An aspartate on a helix, with hydrophobic side chains nearby and a loop just beyond, marked the binding site on this bacterial PIN domain-containing protein. The binder was a nanobody. Structures were generated by modelling and binding effects predicted from their interfaces, so nothing was measured.

The target: MILVDTNIIIDFWKQPSEKYKKVFMNEDIAICGIVIAELIHGAKTEKEIKKIIEALDCFTFLNISEKDWFEIGKLLNKLKNKGLNFPFQDGVLSYLAIKNNFAIWTNDKHFDLIQKNIQKLKIYKID

The starting nanobody: QVQLVESGGGLVQAGGSLRLSCAASGSDPNYNVWGWYRQAPGKQRELVAAIGLLGTAYYADSVKGRFTISRDNAKNTVYLQMNSLKPGDTAVYYCNLARNFRSLGGGYWGQGTQVTVSS

Modelled complex:
């Protein structure tokens, strides 16, 4: 299963490529609440929000518990102590991917640095 | 582990209404899509309605406008409001809890509740 970041979804909606279509058609896609909130926040109309909801409901949703928030904070603190200061959402996505043994689908090179420090993190690279 | 228990079935005259409920005990945090299926005697089980975590609903053509699926996440419960019931709606109704819409029909199942619509 593949955990997607917000920008992969935005890029696909703006300009659907055949490579992206194949992944969305053939792979099980997961999202989390951060991705949902970012996409809805970027919407301009109620009609656009409804379309976003319908599209996102097609994916597997990964829940984040109180216990998970504690672990996300510890992960980000560990990376900070190694001199690696990433946006909060990168910590959330990295934690969820590790916890569920999923690969993150992203174009953000920051996750390569996280992976070097946390070997369990899997990154999905599209050709 | 999740167990699903349906309720609200029974005998009703044609044109009547019933409300089915399905409550989940336990949790599986990645399972967020509810479905209602039905199986009439001698027929295969068919999807009647489904609802996603964010409220997106699907209905089979045979029940559109008559049935309404809803969910109460606080109670971990899904509902099926069935209006304008027809004898052809007679079946055992099953709830299903799946990971996503593509995996409906897998995951967790209830034992079913009988709905009988008399003419």
């Amino acid at each position: 299963m593949i955990l997607v970041d917000t920008n992969i979804i935005i890029d696909f909606w703006k300009q659907p490529s055949e490579k992206y279509k194949k992944v969305f058609m053939n792979e099980d896609i997961a999202i989390c609440g951060i991705v949902i909130a970012e996409l809805i926040h970027g919407a301009k109309t109620e009609k656009e929000i409804k379309k976003i909801i319908e599209a996102l409901d097609c994916f597997t949703f990964l829940n984040i518990s109180e216990k998970d928030w504690f672990e996300i904070g510890k992960l980000l603190n560990k990376l900070k102590n190694k001199g690696l200061n990433f946006p909060f959402q990168d910590g959330v996505l990295s934690y969820l991917a590790i916890k569920n043994n999923f690969a993150i689908w992203t174009n953000d090179k920051h996750f390569d640095l996280i992976q070097k420090n946390i070997q369990k993190l899997k990154i999905y690279k599209i050709d | 582990q999740v167990q699903l228990v349906e309720s609200g079935g029974g005998l009703v005259q044609a044109g009547g209404s019933l409300r089915l409920s399905c409550a989940a005990s336990g949790s599986d945090p990645n399972y967020n899509v509810w479905g209602w299926y039905r199986q009439a005697p001698g027929k295969q089980r068919e999807l009647v309605a489904a609802i996603g975590l964010l409220g997106t609903a699907y209905y089979a053509d045979s029940v559109k406008g008559r049935f309404t699926i809803s969910r109460d996440n606080a109670k971990n419960t899904v509902y099926l409001q069935m209006n304008s019931l027809k004898p052809g709606d007679t079946a055992v109704y099953y709830c299903n809890l799946a990971r996503n819409f593509r995996s409906l029909g897998g995951g967790y199942w209830g034992q079913g509740t009988q709905v009988t619509v008399s003419s």

Numbering runs sequentially along each chain, not by an antibody scheme. The aspartate was the target's D57, cupped by the binder's CDR2, while CDR1 and CDR3 mainly met the target's loops.

The first round paired N30L with G52L. Binder N30, in CDR1, hydrogen-bonded to target N100, and G52, in CDR2, grazed D57. The swaps rendered the binder neither more nor less potent in predicted binding, and were dropped. L30 lay against target T60, L62 and F102, and L52 against D57, but CDR3 lost contacts with target D57 and E27, perhaps cancelling the gain.

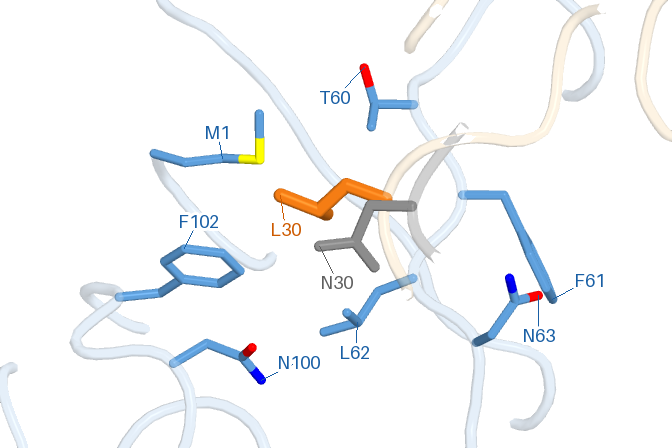
N30L near target T60, L62, N100 and F102, with the old side chain gray, the new one orange and target residues blue. Only one of the repeated predictions is pictured each time, with dashes for its possible hydrogen bonds; the discussion ignores those that don't recur across predictions.

Next came L54P in CDR2, where the leucine rested on target I53 and D57 and bonded to D57 through its backbone. In this variant, the modelled interaction was greatly weakened. No reliable pose emerged, plausibly because proline lacks the amide hydrogen that a carboxylate accepts.

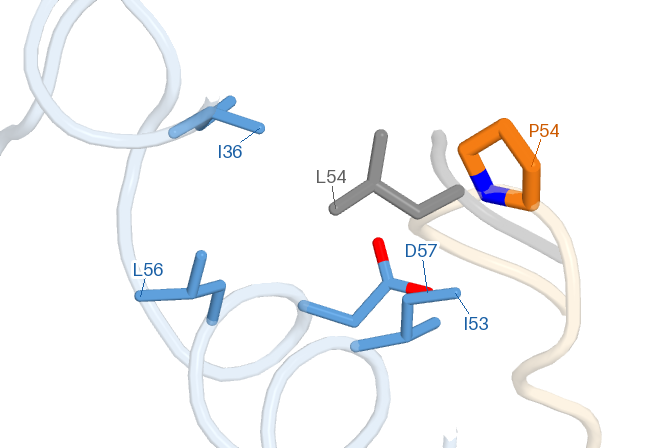
L54P laid onto the earlier pose, near target I36, I53, L56 and D57.

The third round combined N30A, removing the amide that bonded to target N100, with W34F, at a CDR1 position without steady target contact. Introducing them raised predicted binding, and this became the best design so far. A30 only brushed target T60, F61 and L62, F34 stayed out of contact, and binder P29 gained a backbone-to-backbone hydrogen bond with target N63. CDR1 may have settled more comfortably, though neither swap could be credited alone.

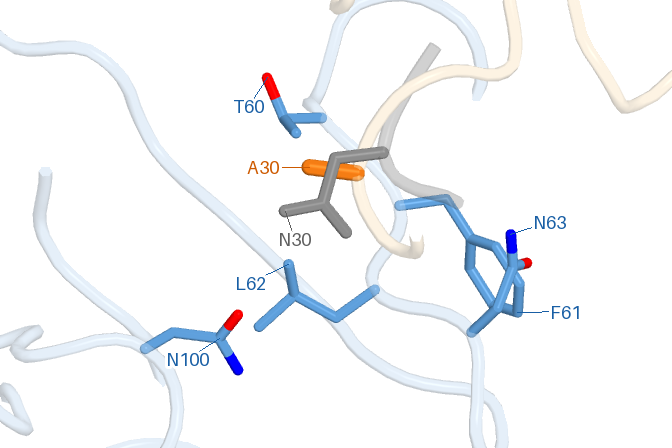
N30A near target T60, F61, L62, N63 and N100.

G52S added a hydroxyl where the glycine had grazed D57. With this swap, computed binding went down. The serine bonded to D57, but the backbone bonds from binder L53, L54 and G55 vanished. Since leucine had been tolerated here alongside N30L, competition for the carboxylate seemed likelier than crowding.

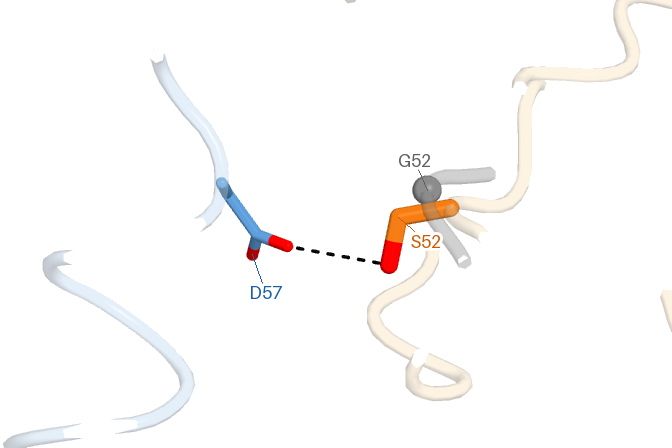
G52S beside target D57.

T56P replaced a CDR2 threonine that leaned on D57 and hydrogen-bonded to it through both backbone and side chain. It left the binder far less sticky in the model, with no dependable pose. Proline offered neither donor, which probably undid the grip on the aspartate.

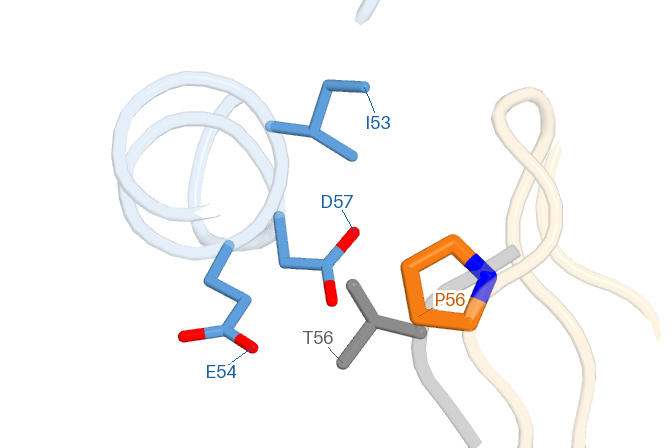
T56P near target I53, E54 and D57.

L54F enlarged the leucine lying against target I53 and D57. It made the binder no more or less potent in predicted binding, and was not kept. The ring met target I36, L56, D57 and F61, and the backbone bond survived, suggesting that this hydrophobic patch accepted extra bulk without rewarding it.

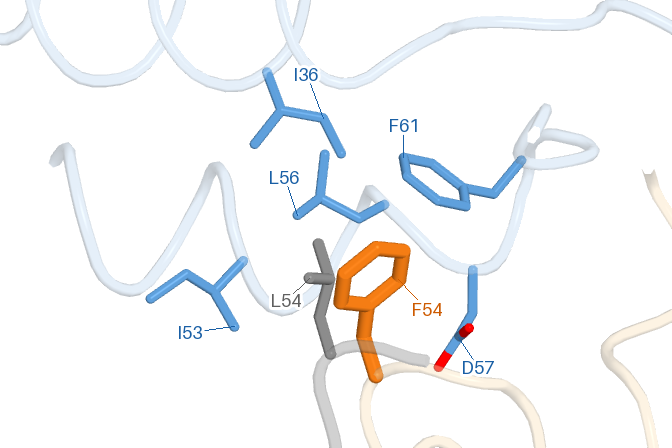
L54F among target I36, I53, L56, D57 and F61.

N32Q lengthened a CDR1 asparagine that now bonded to both the backbone of target F61 and target N63. In this variant, the predicted interaction was weakened. Glutamine kept the F61 bond and rested on that residue, but both it and binder P29 lost their bonds to N63. The extra methylene may have nudged CDR1 out of register.

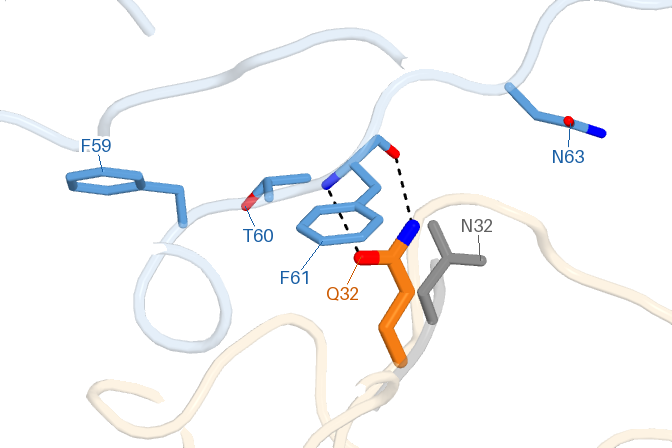
N32Q near target F59, T60, F61 and N63.

The eighth round joined T56V, removing the hydroxyl that engaged D57, with R102Y in CDR3, where arginine bonded to the backbone of target M25. Introducing the pair lowered computed binding. The pose shifted: V56 lay on target E54 and D57, keeping its backbone bond, while Y102 met target F12, F24 and F59 and bonded to W13. CDR1 traded its bonds with target F61 and N63 for others with C58 and T60. The new contacts apparently did not repay those surrendered.

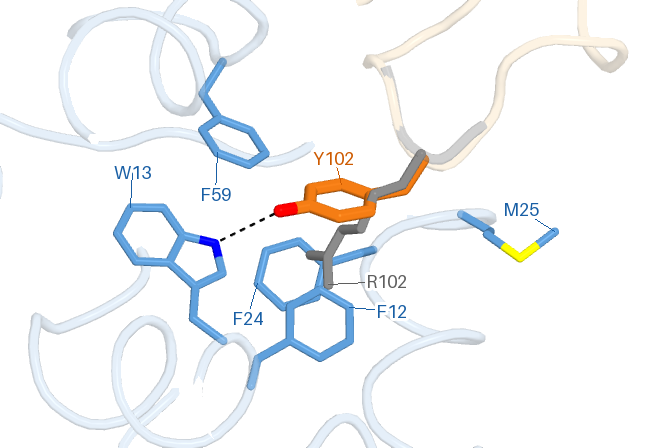
R102Y near target F12, W13, F24, M25 and F59, with the old binder laid onto the new pose.

L53M and R99N were tried together. Binder L53, in CDR2, rested on target F61 and bonded to D57 through its backbone, while R99, in CDR3, skimmed target M1 and T60. Predicted binding stayed put, and neither swap was retained. Methionine reproduced the leucine's contacts and N99 still skimmed T60, so little seemed to have changed.

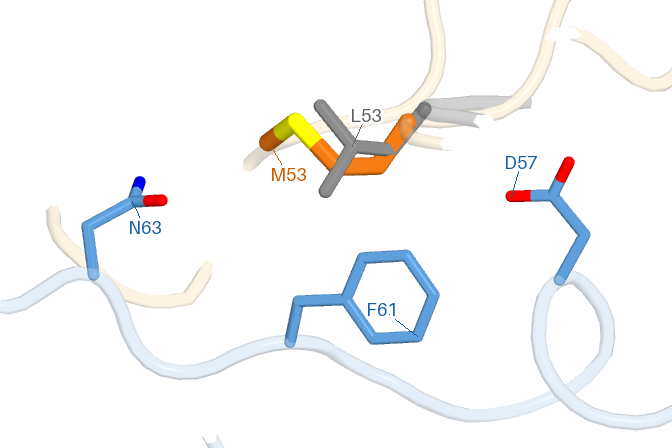
L53M near target D57, F61 and N63.

L54P was then tried on the design carrying A30 and F34, again replacing a leucine that touched target I53 and D57. The modelled binder became much less sticky. Once more no trustworthy pose formed, consistent with the loss of a backbone donor.

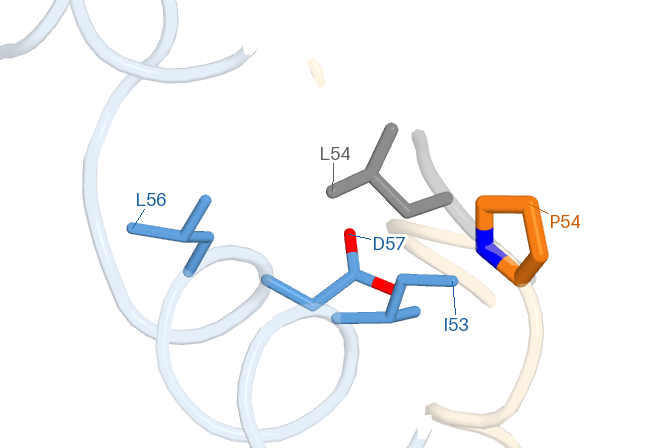
L54P laid onto the earlier pose, near target I53, L56 and D57.

N100R altered the binder's CDR3 asparagine, which hydrogen-bonded to target T60. It rendered the binder far less potent in predicted binding, and no convincing complex was found. Although target E27 and D28 lay nearby, arginine was perhaps too long for a place suited to a compact amide.

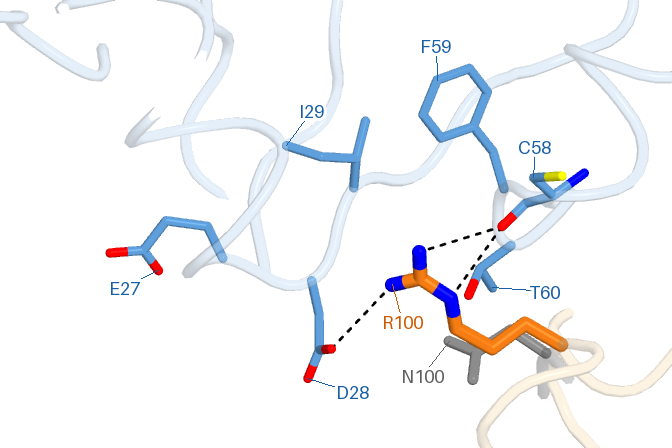
Binder N100R near target E27, D28, F59 and T60.

Y58K changed a CDR2 tyrosine that had no steady contact with the target. In this variant, the computed interaction was strengthened, making it the best design so far. The lysine had no steady contact either, so the contacts did not explain the gain. Distant attraction to the target's acidic residues was only a possibility.

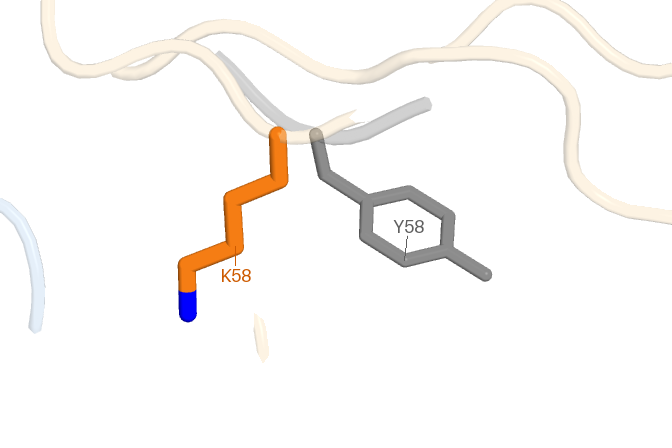
Y58K, with no target residue close enough to be drawn.

L53F put an aromatic ring in place of the binder leucine that lay on target F61 and bonded to D57. Introducing it raised predicted binding, and it too was carried forward. The partners were unchanged, so the benefit probably came from a better fit against F61's ring than leucine or methionine offered.

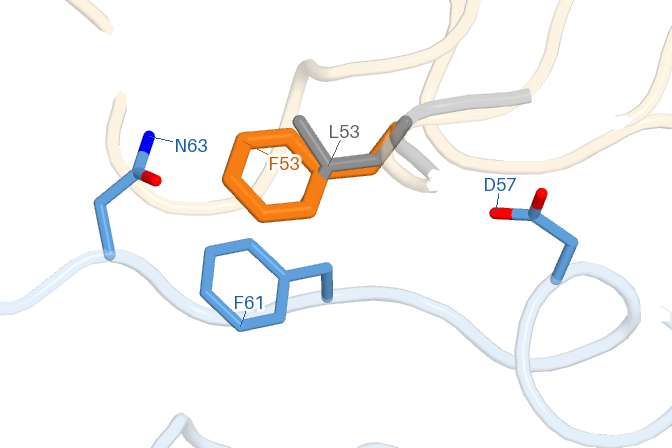
L53F near target D57, F61 and N63.

T56K came with R99I, replacing the threonine bonded to D57 and an arginine that now lay against target M1. With both swaps, modelled binding fell steeply, and no reliable pose remained. Lysine's charge might have suited the aspartate, but its long chain probably could not mimic a short hydroxyl. The share due to R99I was unknown.

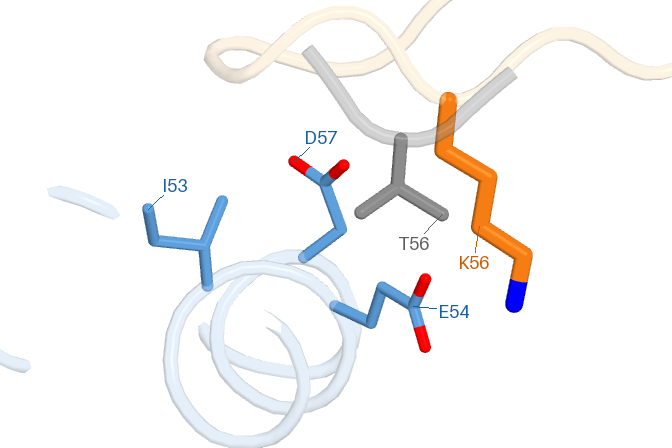
T56K near target I53, E54 and D57.

F53S and L54N made neighbouring CDR2 side chains polar. Binder F53 had covered target F61, and L54 had nestled against target I36, I53, L56 and D57. The pair left the binder far less sticky by prediction, without a credible pose. Both backbones could still have donated hydrogen bonds, so lost hydrophobic contact was the likely cause.

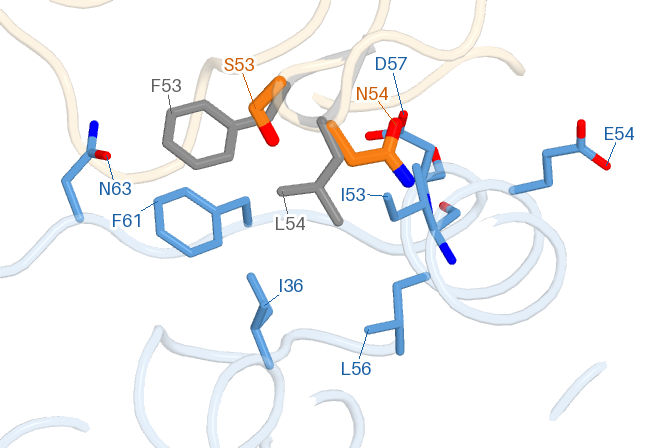
F53S and L54N laid onto the earlier pose, near target I36, I53, L56, D57 and F61.

F53L restored the leucine against target F61, while T56Y replaced the threonine holding D57. Together they rendered the binder much less potent in predicted binding. L53 kept the same partners, and Y56 lay on target E54 and D57, retaining the backbone bond but not the side-chain one. Reversing L53F presumably cost something, and tyrosine's more distant hydroxyl probably added to the loss.

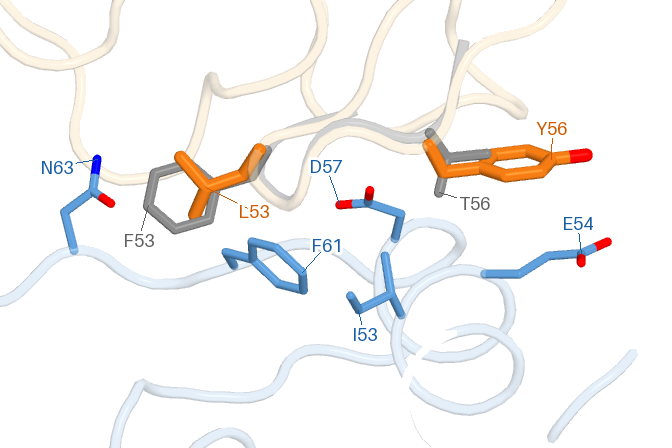
T56Y and F53L near target I53, E54, D57, F61 and N63.

The best design overall carried N30A, W34F, L53F and Y58K. Its predicted binding far exceeded that of the starting nanobody, although its modelled interface was only moderately confident.

Its sequence: QVQLVESGGGLVQAGGSLRLSCAASGSDPAYNVFGWYRQAPGKQRELVAAIGFLGTAKYADSVKGRFTISRDNAKNTVYLQMNSLKPGDTAVYYCNLARNFRSLGGGYWGQGTQVTVSS

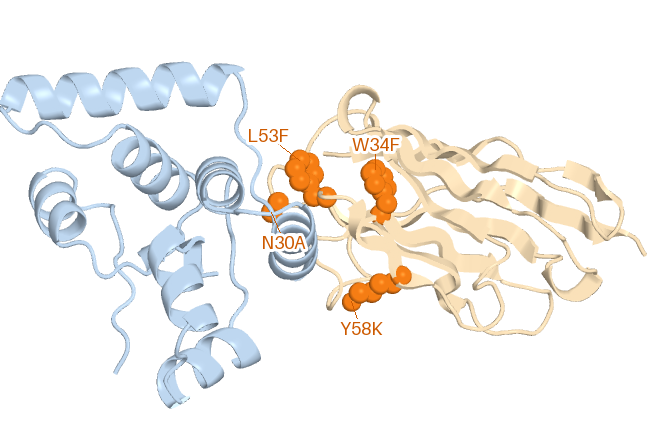
The final complex, with the target pale blue, the binder pale orange and side chains that differ from the start as orange spheres.

The predictions favored a binder that surrounded target D57 with the backbone of positions 53 to 56 and the hydroxyl of T56, with glycine at 52. Hydrophobic side chains completed the grip: phenylalanine at 53 against target F61, and leucine or phenylalanine at 54 near target I36 and L56. Short amides suited the target's loop, with binder N32 meeting F61 and N63 and binder N100 meeting T60. The A30 and F34 pair was also favored, as was K58, for less evident reasons. The predictions argued against proline at 54 or 56, serine at 52, a polar pair at 53 and 54, and longer side chains at 32 or 100. Every variant lacking T56 fared worse, though most carried another swap.